# A minibinder for the edge of a PilT domain protein

A surface that mixes hydrophobic side chains, charges and exposed backbone poses an awkward problem: a binder has to cover the oily parts while compensating the polar groups for the water it displaces. This site on a PilT domain protein from Cyanobacteriota was such a surface.

Target sequence: MKVLIDTNIILDLALIRKPFYQEADEIFTFIEQGKITAFISATTFTDIYYILRKQKGKYWTFEFLQRLSALCKINPITEEVIIKAINNSYKDFEDDIQYYSAIINNLNVIVTRNIKDFPKDNITILQPEELIFILTEQ

Starting binder: MSYLYKLSNSELFKLKGKVVYELIQLGQEYGAESDSKRIAELKAQIAEADSIIDAIRRILKERQ

Co-folded model of the target and the binder:
Amino acid sequence: MKVLIDTNIILDLALIRKPFYQEADEIFTFIEQGKITAFISATTFTDIYYILRKQKGKYWTFEFLQRLSALCKINPITEEVIIKAINNSYKDFEDDIQYYSAIINNLNVIVTRNIKDFPKDNITILQPEELIFILTEQ
Amino acid sequence: MSYLYKLSNSELFKLKGKVVYELIQLGQEYGAESDSKRIAELKAQIAEADSIIDAIRRILKERQ
Repeated sequence: MKVLIDTNIILDLALIRKPFYQEADEIFTFIEQGKITAFISATTFTDIYYILRKQKGKYWTFEFLQRLSALCKINPITEEVIIKAINNSYKDFEDDIQYYSAIINNLNVIVTRNIKDFPKDNITILQPEELIFILTEQ
Repeated sequence: MSYLYKLSNSELFKLKGKVVYELIQLGQEYGAESDSKRIAELKAQIAEADSIIDAIRRILKERQ
């Protein structure tokens, strides 16, 4: 199962944002175990760098990004992704870029706490607890 | 879908997981399908599964 990890789940993990941290940690445990193939939008890296550097400093942030890039595959942000996001505006341009990066790279699932932020067409949108449930009950 | 309100939180979580699993399988079949009649059937099944999942999400949020 190929899953795009929404930016906010990565921040929940990195910043230990309760009550969301435990589910983020469980998802990344499944990634480490190879139970899912996790993908992250290339734009997510710039977003989390900006946020994490302010709170954790540059050194910690680069170590976190290095570990993240070792666990997850990076979805490229191509011209096609950008053009589709521009022409098919939904609610938020950054989320639309994540969405079309997932569609164009044939991912199965987007996992996010904010399921209404993404169109439901052509890909399954799951909450963290929903993804954990199906992986645990296999 | 009034029957969902009669289920416990545990029963709703289990049903949601079952329907989510079915939705993932339907989505994979839909992406691979080229027959227009089968595509229409899959879209209807996907829409039904989405409706059940959304209803369960709403009920569980109301019970928080």

All structures and binding effects described here were computed, and none was measured.

In the starting model, the binder's second and third helices lay against strand, loop and helix residues toward the target's C-terminal end. Each round edited the incumbent, the best binder so far, and was compared with it.

## 1. R57→L

Binder R57, on helix 3, rested against target I115, hydrogen-bonded to the I125 backbone and formed a salt bridge with E130, while lying near the like charge of K120. With R57→L, binding was predicted to be far poorer, and the edit was dropped. The variant had no reliable placement on the target, plausibly because leucine could supply neither the charge nor the hydrogen bond.

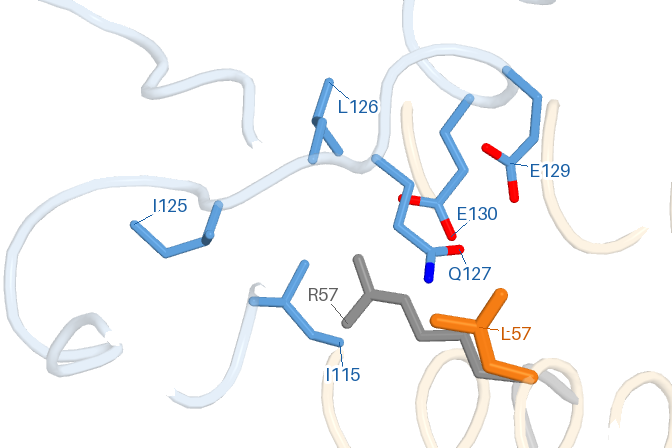
R57→L laid onto the earlier pose, with the old side chain gray, the new one orange, and target residues including I115, I125 and E130 blue. Dashes in these pictures mark polar contacts in a single prediction; the text counts only contacts that most of the models share.

## 2. V20→W and I24→N

On binder helix 2, V20 contacted target L126 and I134, and I24 contacted target V109. Once both edits were made, the modelled interaction was severely undermined, and the incumbent stayed. No dependable complex emerged. Tryptophan may have crowded this hydrophobic patch, or asparagine may have been too polar for it, but the effects could not be separated.

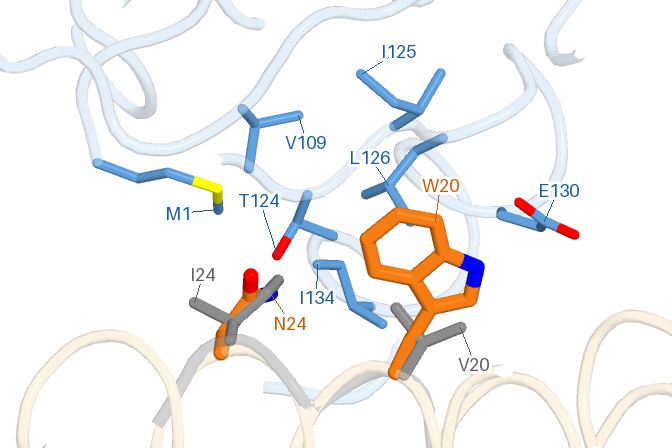
V20→W and I24→N laid onto the earlier pose, near target V109, L126 and I134.

## 3. I53→N

Binder I53, on helix 3, only grazed target E130. The I53→N variant was predicted to lose affinity and was set aside. Its position on the target was uncertain. So marginal a contact did not explain the loss, although isoleucine may have helped hold the binder's own helices together.

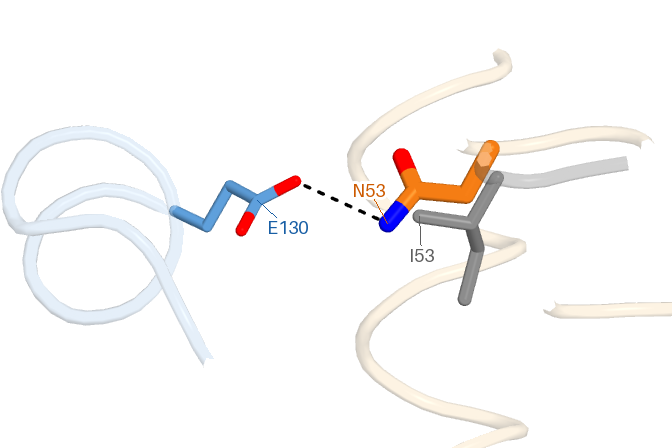
I53→N beside target E130.

## 4. G17→A

Binder G17, on helix 2, lay just within reach of target F133 and I134. With G17→A, binding was expected to be poorer, so glycine remained. The variant could not be placed with confidence. Possibly the binder approached the target helix too closely here to admit even a methyl group.

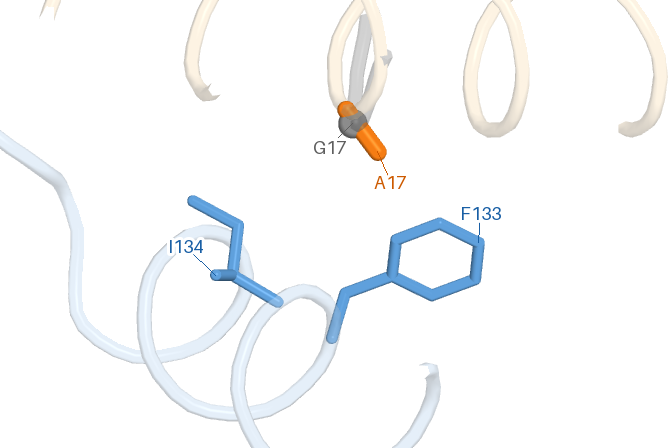
G17→A beside target F133 and I134.

## 5. I53→T and R57→K

Binder I53 brushed target E130, while R57 engaged target I115, I125 and E130. After this pair of edits, the computed interaction was much weaker, and neither was kept. The bound arrangement was unresolved. Lysine retained the charge but lacked arginine's broad hydrogen-bonding group, a possible cause, though threonine could also have contributed.

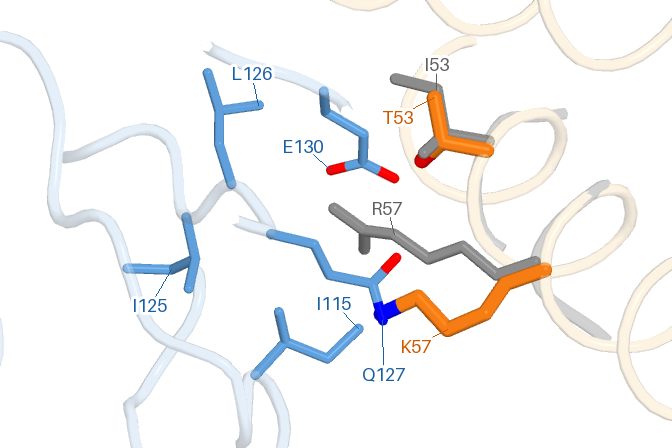
I53→T and R57→K laid onto the earlier pose, near target I115, I125 and E130.

## 6. F13→H and G17→I

On binder helix 2, F13 skimmed target E129 and F133, and G17 skimmed target F133 and I134. The double variant lost predicted affinity and was discarded. It had no trustworthy bound structure. Crowding at position 17 would fit both this result and round 4, but histidine's share was unknown.

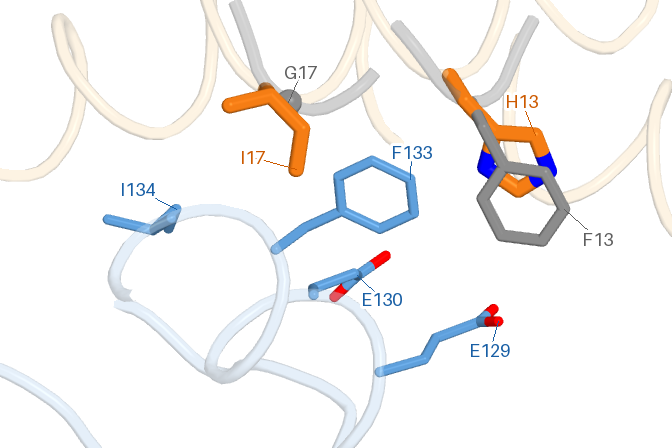
F13→H and G17→I near target E129, E130, F133 and I134.

## 7. D50→N

Binder D50, on helix 3, had no consistent contact with the target. With D50→N, binding was predicted to be better, and this variant became the incumbent. N50 lay against target K120 and hydrogen-bonded to its backbone. The likely reason was that an amide can donate a hydrogen bond to a backbone carbonyl, whereas a similarly sized carboxylate cannot.

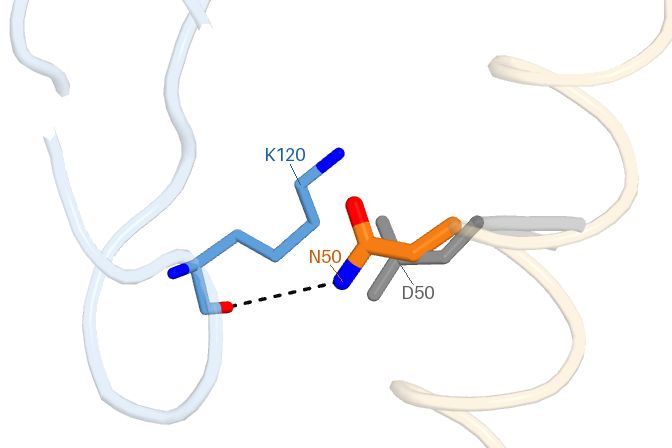
D50→N beside target K120.

## 8. R57→L

In the incumbent carrying N50, binder R57 still met target I115, the I125 backbone and E130, close to the positive K120. Once leucine replaced it, the modelled interaction was again badly undermined, and arginine stayed. No convincing placement was found. The added hydrogen bond at position 50 apparently could not compensate for losing arginine.

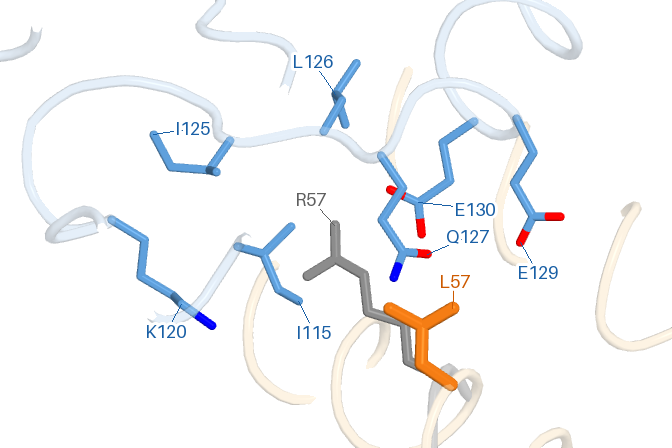
R57→L laid onto the earlier pose, near target I115, K120, I125 and E130.

## 9. I46→L

Binder I46, on helix 3, made glancing contact with target D121. The I46→L variant was computed to lose affinity and was not retained. L46 had no persistent target contact. Moving the side chain's branch point may have spoiled a small area of fit, though the contacts offered little evidence.

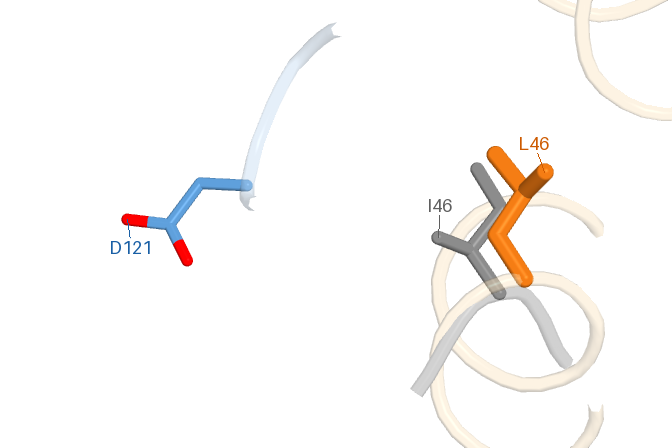
I46→L beside target D121.

## 10. F13→I and G31→R

Binder F13 lightly touched target E129 and F133, while G31, farther along helix 2, had no stable partner. With both edits, binding was expected to be better, and both were carried forward.

I13 settled against target F133, and R31 hydrogen-bonded to the backbone of target loop residues L107 and N122. Binder I24 gained contact with target T124, while binder K16 lost its salt bridge to target E129. Closer hydrophobic fit and arginine's reach were both plausible benefits, but this round isolated neither.

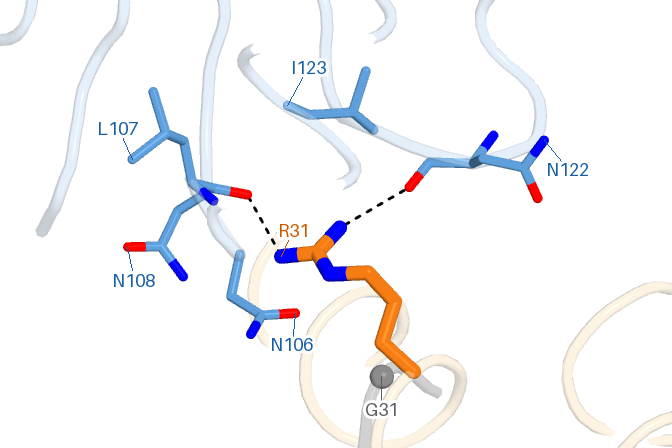
G31→R near target N106, L107, N108, N122 and I123.

## 11. R57→K

Binder R57 linked target I115, the I125 backbone and E130. Once R57→K was made on its own, the predicted interaction was greatly weakened, and the incumbent stood. K57 kept the salt bridge but lost the other contacts, and binder N50 lost its hydrogen bond to the target K120 backbone. Positive charge alone therefore seemed insufficient without arginine's length and flat guanidinium group.

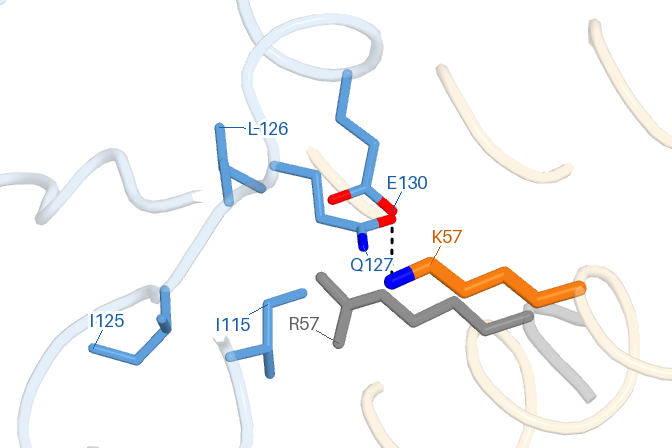
R57→K near target I115, I125 and E130.

## 12. N50→Q

Binder N50 touched target K120 and hydrogen-bonded to its backbone. The N50→Q variant lost modelled affinity, so asparagine was kept. Q50 still leaned on K120, but the hydrogen bond was gone. The extra methylene probably carried the amide out of alignment.

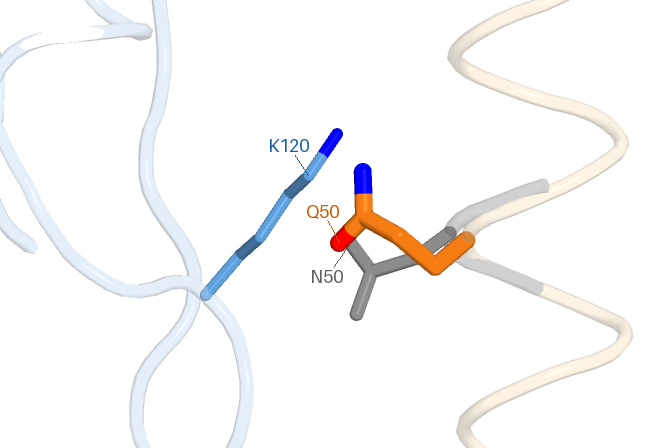
N50→Q beside target K120.

## 13. G27→Q

Binder G27, on helix 2, made no lasting contact with the target. With G27→Q, binding was predicted to be better, and the variant became the incumbent.

Q27 hydrogen-bonded to the backbone of target K120, D121, I123 and T124, and to the T124 side chain, while nestling against D121, N122 and I123. Glutamine appeared to fill a vacancy where the target loop ran into a strand, with an amide able both to donate and to accept hydrogen bonds.

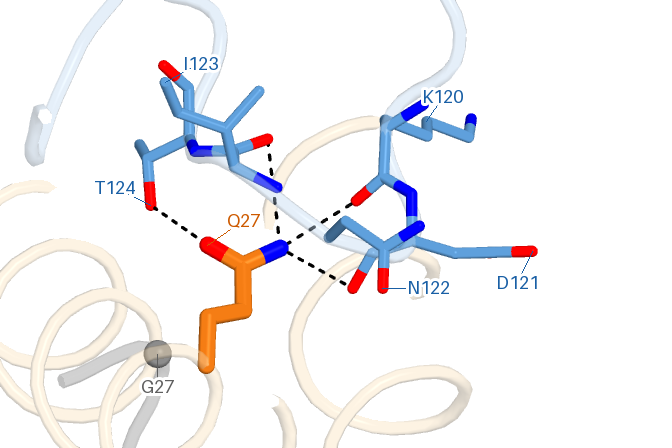
G27→Q beside target K120, D121, N122, I123 and T124.

## 14. R57→H

With Q27 in place, binder R57 retained its contacts with target I115, I125 and E130. After R57→H, the computed interaction was sharply undermined, and the edit was rejected. The variant's binding mode was unclear. Histidine, shorter and mostly uncharged at neutral pH, was presumably unable to span the same partners.

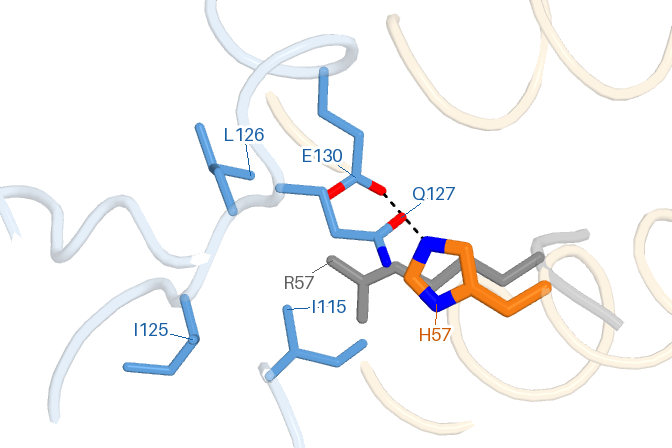
R57→H near target I115, I125 and E130.

## 15. R31→N

In this incumbent, binder R31 hydrogen-bonded to target N106 and the L107 backbone, and lay along N122. The R31→N variant was predicted to lose a great deal of affinity and was dropped. N31 only brushed N122, and binder Q27 lost its hydrogen bonds to target K120 and T124. Asparagine seemed too short to reach across the loops, which may also have loosened the neighboring network.

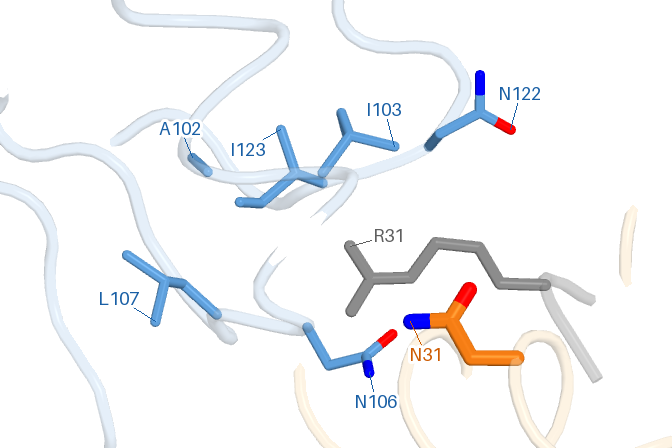
R31→N near target N106, L107 and N122.

## 16. Q27→N

Binder Q27 held the target stretch from K120 to T124, largely through its backbone. With Q27→N, binding was expected to be poorer, and glutamine stayed. N27 still touched target N122 and I123 and bonded to the T124 side chain, but made no backbone hydrogen bonds. Binder I46 also lost its packing against target D121. The shorter amide probably could not reach far enough into the loop.

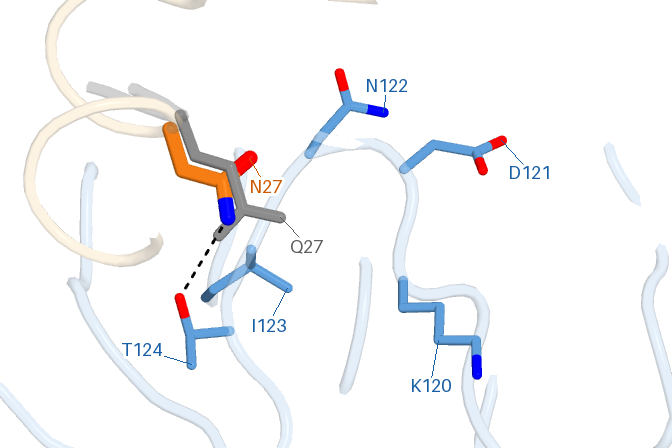
Q27→N beside target K120, D121, N122, I123 and T124.

## 17. R31→E

Binder R31 spanned target N106, L107 and N122. Once R31→E was made, the modelled interaction was heavily undermined, and the incumbent remained. E31 merely rested on N106, while binder Q27 lost its backbone hydrogen bond to target D121 and binder I46 its packing there. Glutamate cannot donate hydrogen bonds, so this result and round 15 suggested a need for both length and donors.

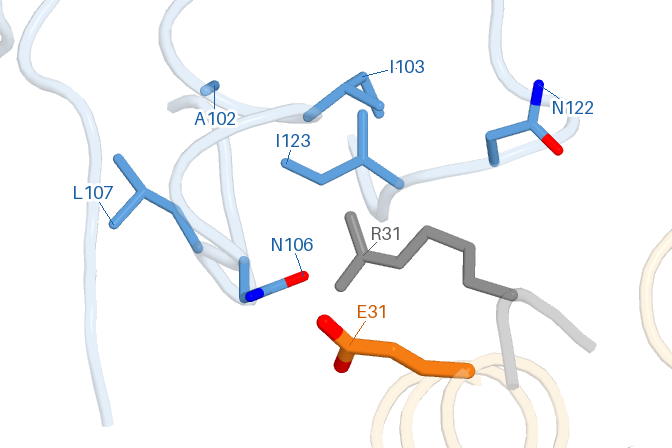
R31→E near target N106, L107 and N122.

## 18. Y30→T

Binder Y30, on helix 2, made faint contact with target D121 and N122. The Y30→T variant was predicted to keep about the affinity of the incumbent, which was left unchanged. T30 had no regular target contact, suggesting that the aromatic ring had added little.

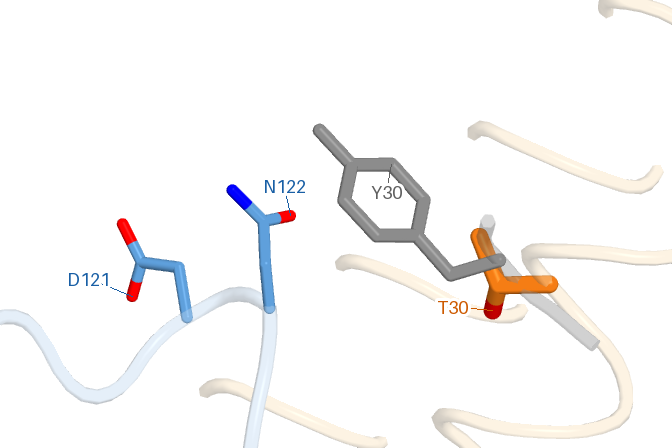
Y30→T beside target D121 and N122.

## 19. L23→N and Y30→E

On binder helix 2, L23 sat against target T124, and Y30 grazed target D121 and N122. With both edits, binding was computed to be poorer, and neither was adopted. N23 scarcely reached T124, and E30 found no steady partner. Binder Q27 lost its bond to the target I123 backbone, and binder I46 its packing against target D121. Reduced hydrophobic cover or an added negative charge near D121 could each have contributed.

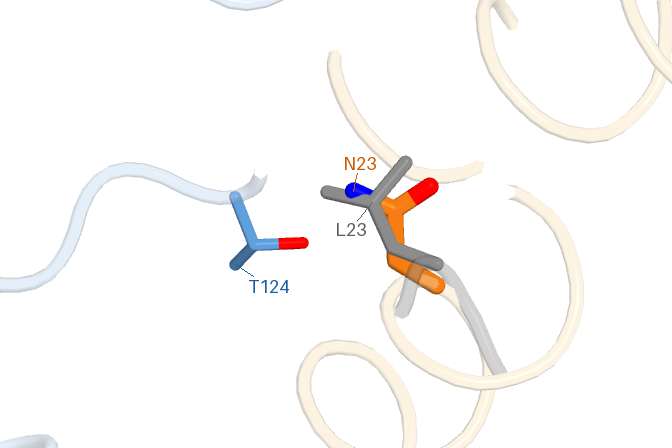
L23→N beside target T124.

## The resulting design

The best design was the incumbent from round 13, carrying F13→I, G27→Q, G31→R and D50→N. It was predicted to bind far better than the start, with a confidently modelled interface.

Final binder: MSYLYKLSNSELIKLKGKVVYELIQLQQEYRAESDSKRIAELKAQIAEANSIIDAIRRILKERQ

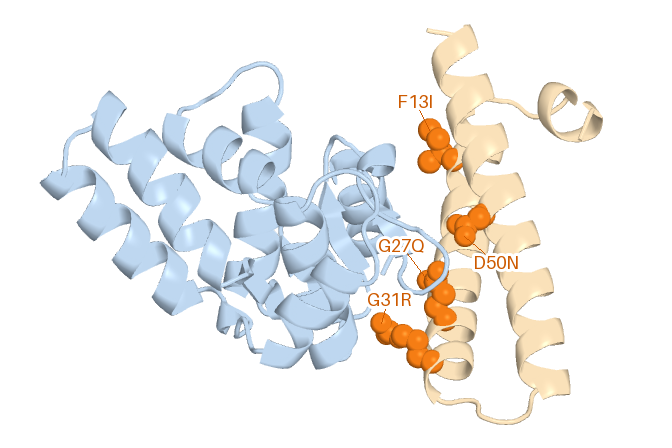
The final complex, with the target pale blue, the binder pale orange, and side chains that differ from the start as orange spheres.

## What this target wanted

The predictions favored a hydrophobic face on binder helix 2, with I13, V20, L23 and I24 covering target F133, L126, I134, T124 and V109. Binder K16 and D54 added salt bridges to target E130 and K120, respectively, though neither was edited.

They also favored hydrogen-bond donors of the proper length to reach the target's backbone. Binder position 57 needed arginine to engage target I125 and E130 together, and position 31 did best with arginine reaching target N106 and L107. Along the target loop beginning at K120, binder position 27 preferred glutamine and position 50 asparagine, so the two amides were not interchangeable.

The predictions argued against replacing either arginine, enlarging binder G17, or exchanging I46 for leucine or I53 for asparagine. Paired edits cautioned, less directly, against bulky or polar substitutions in the hydrophobic face. Peripheral binder position 30, which tolerated threonine, appeared to leave the most room for variation.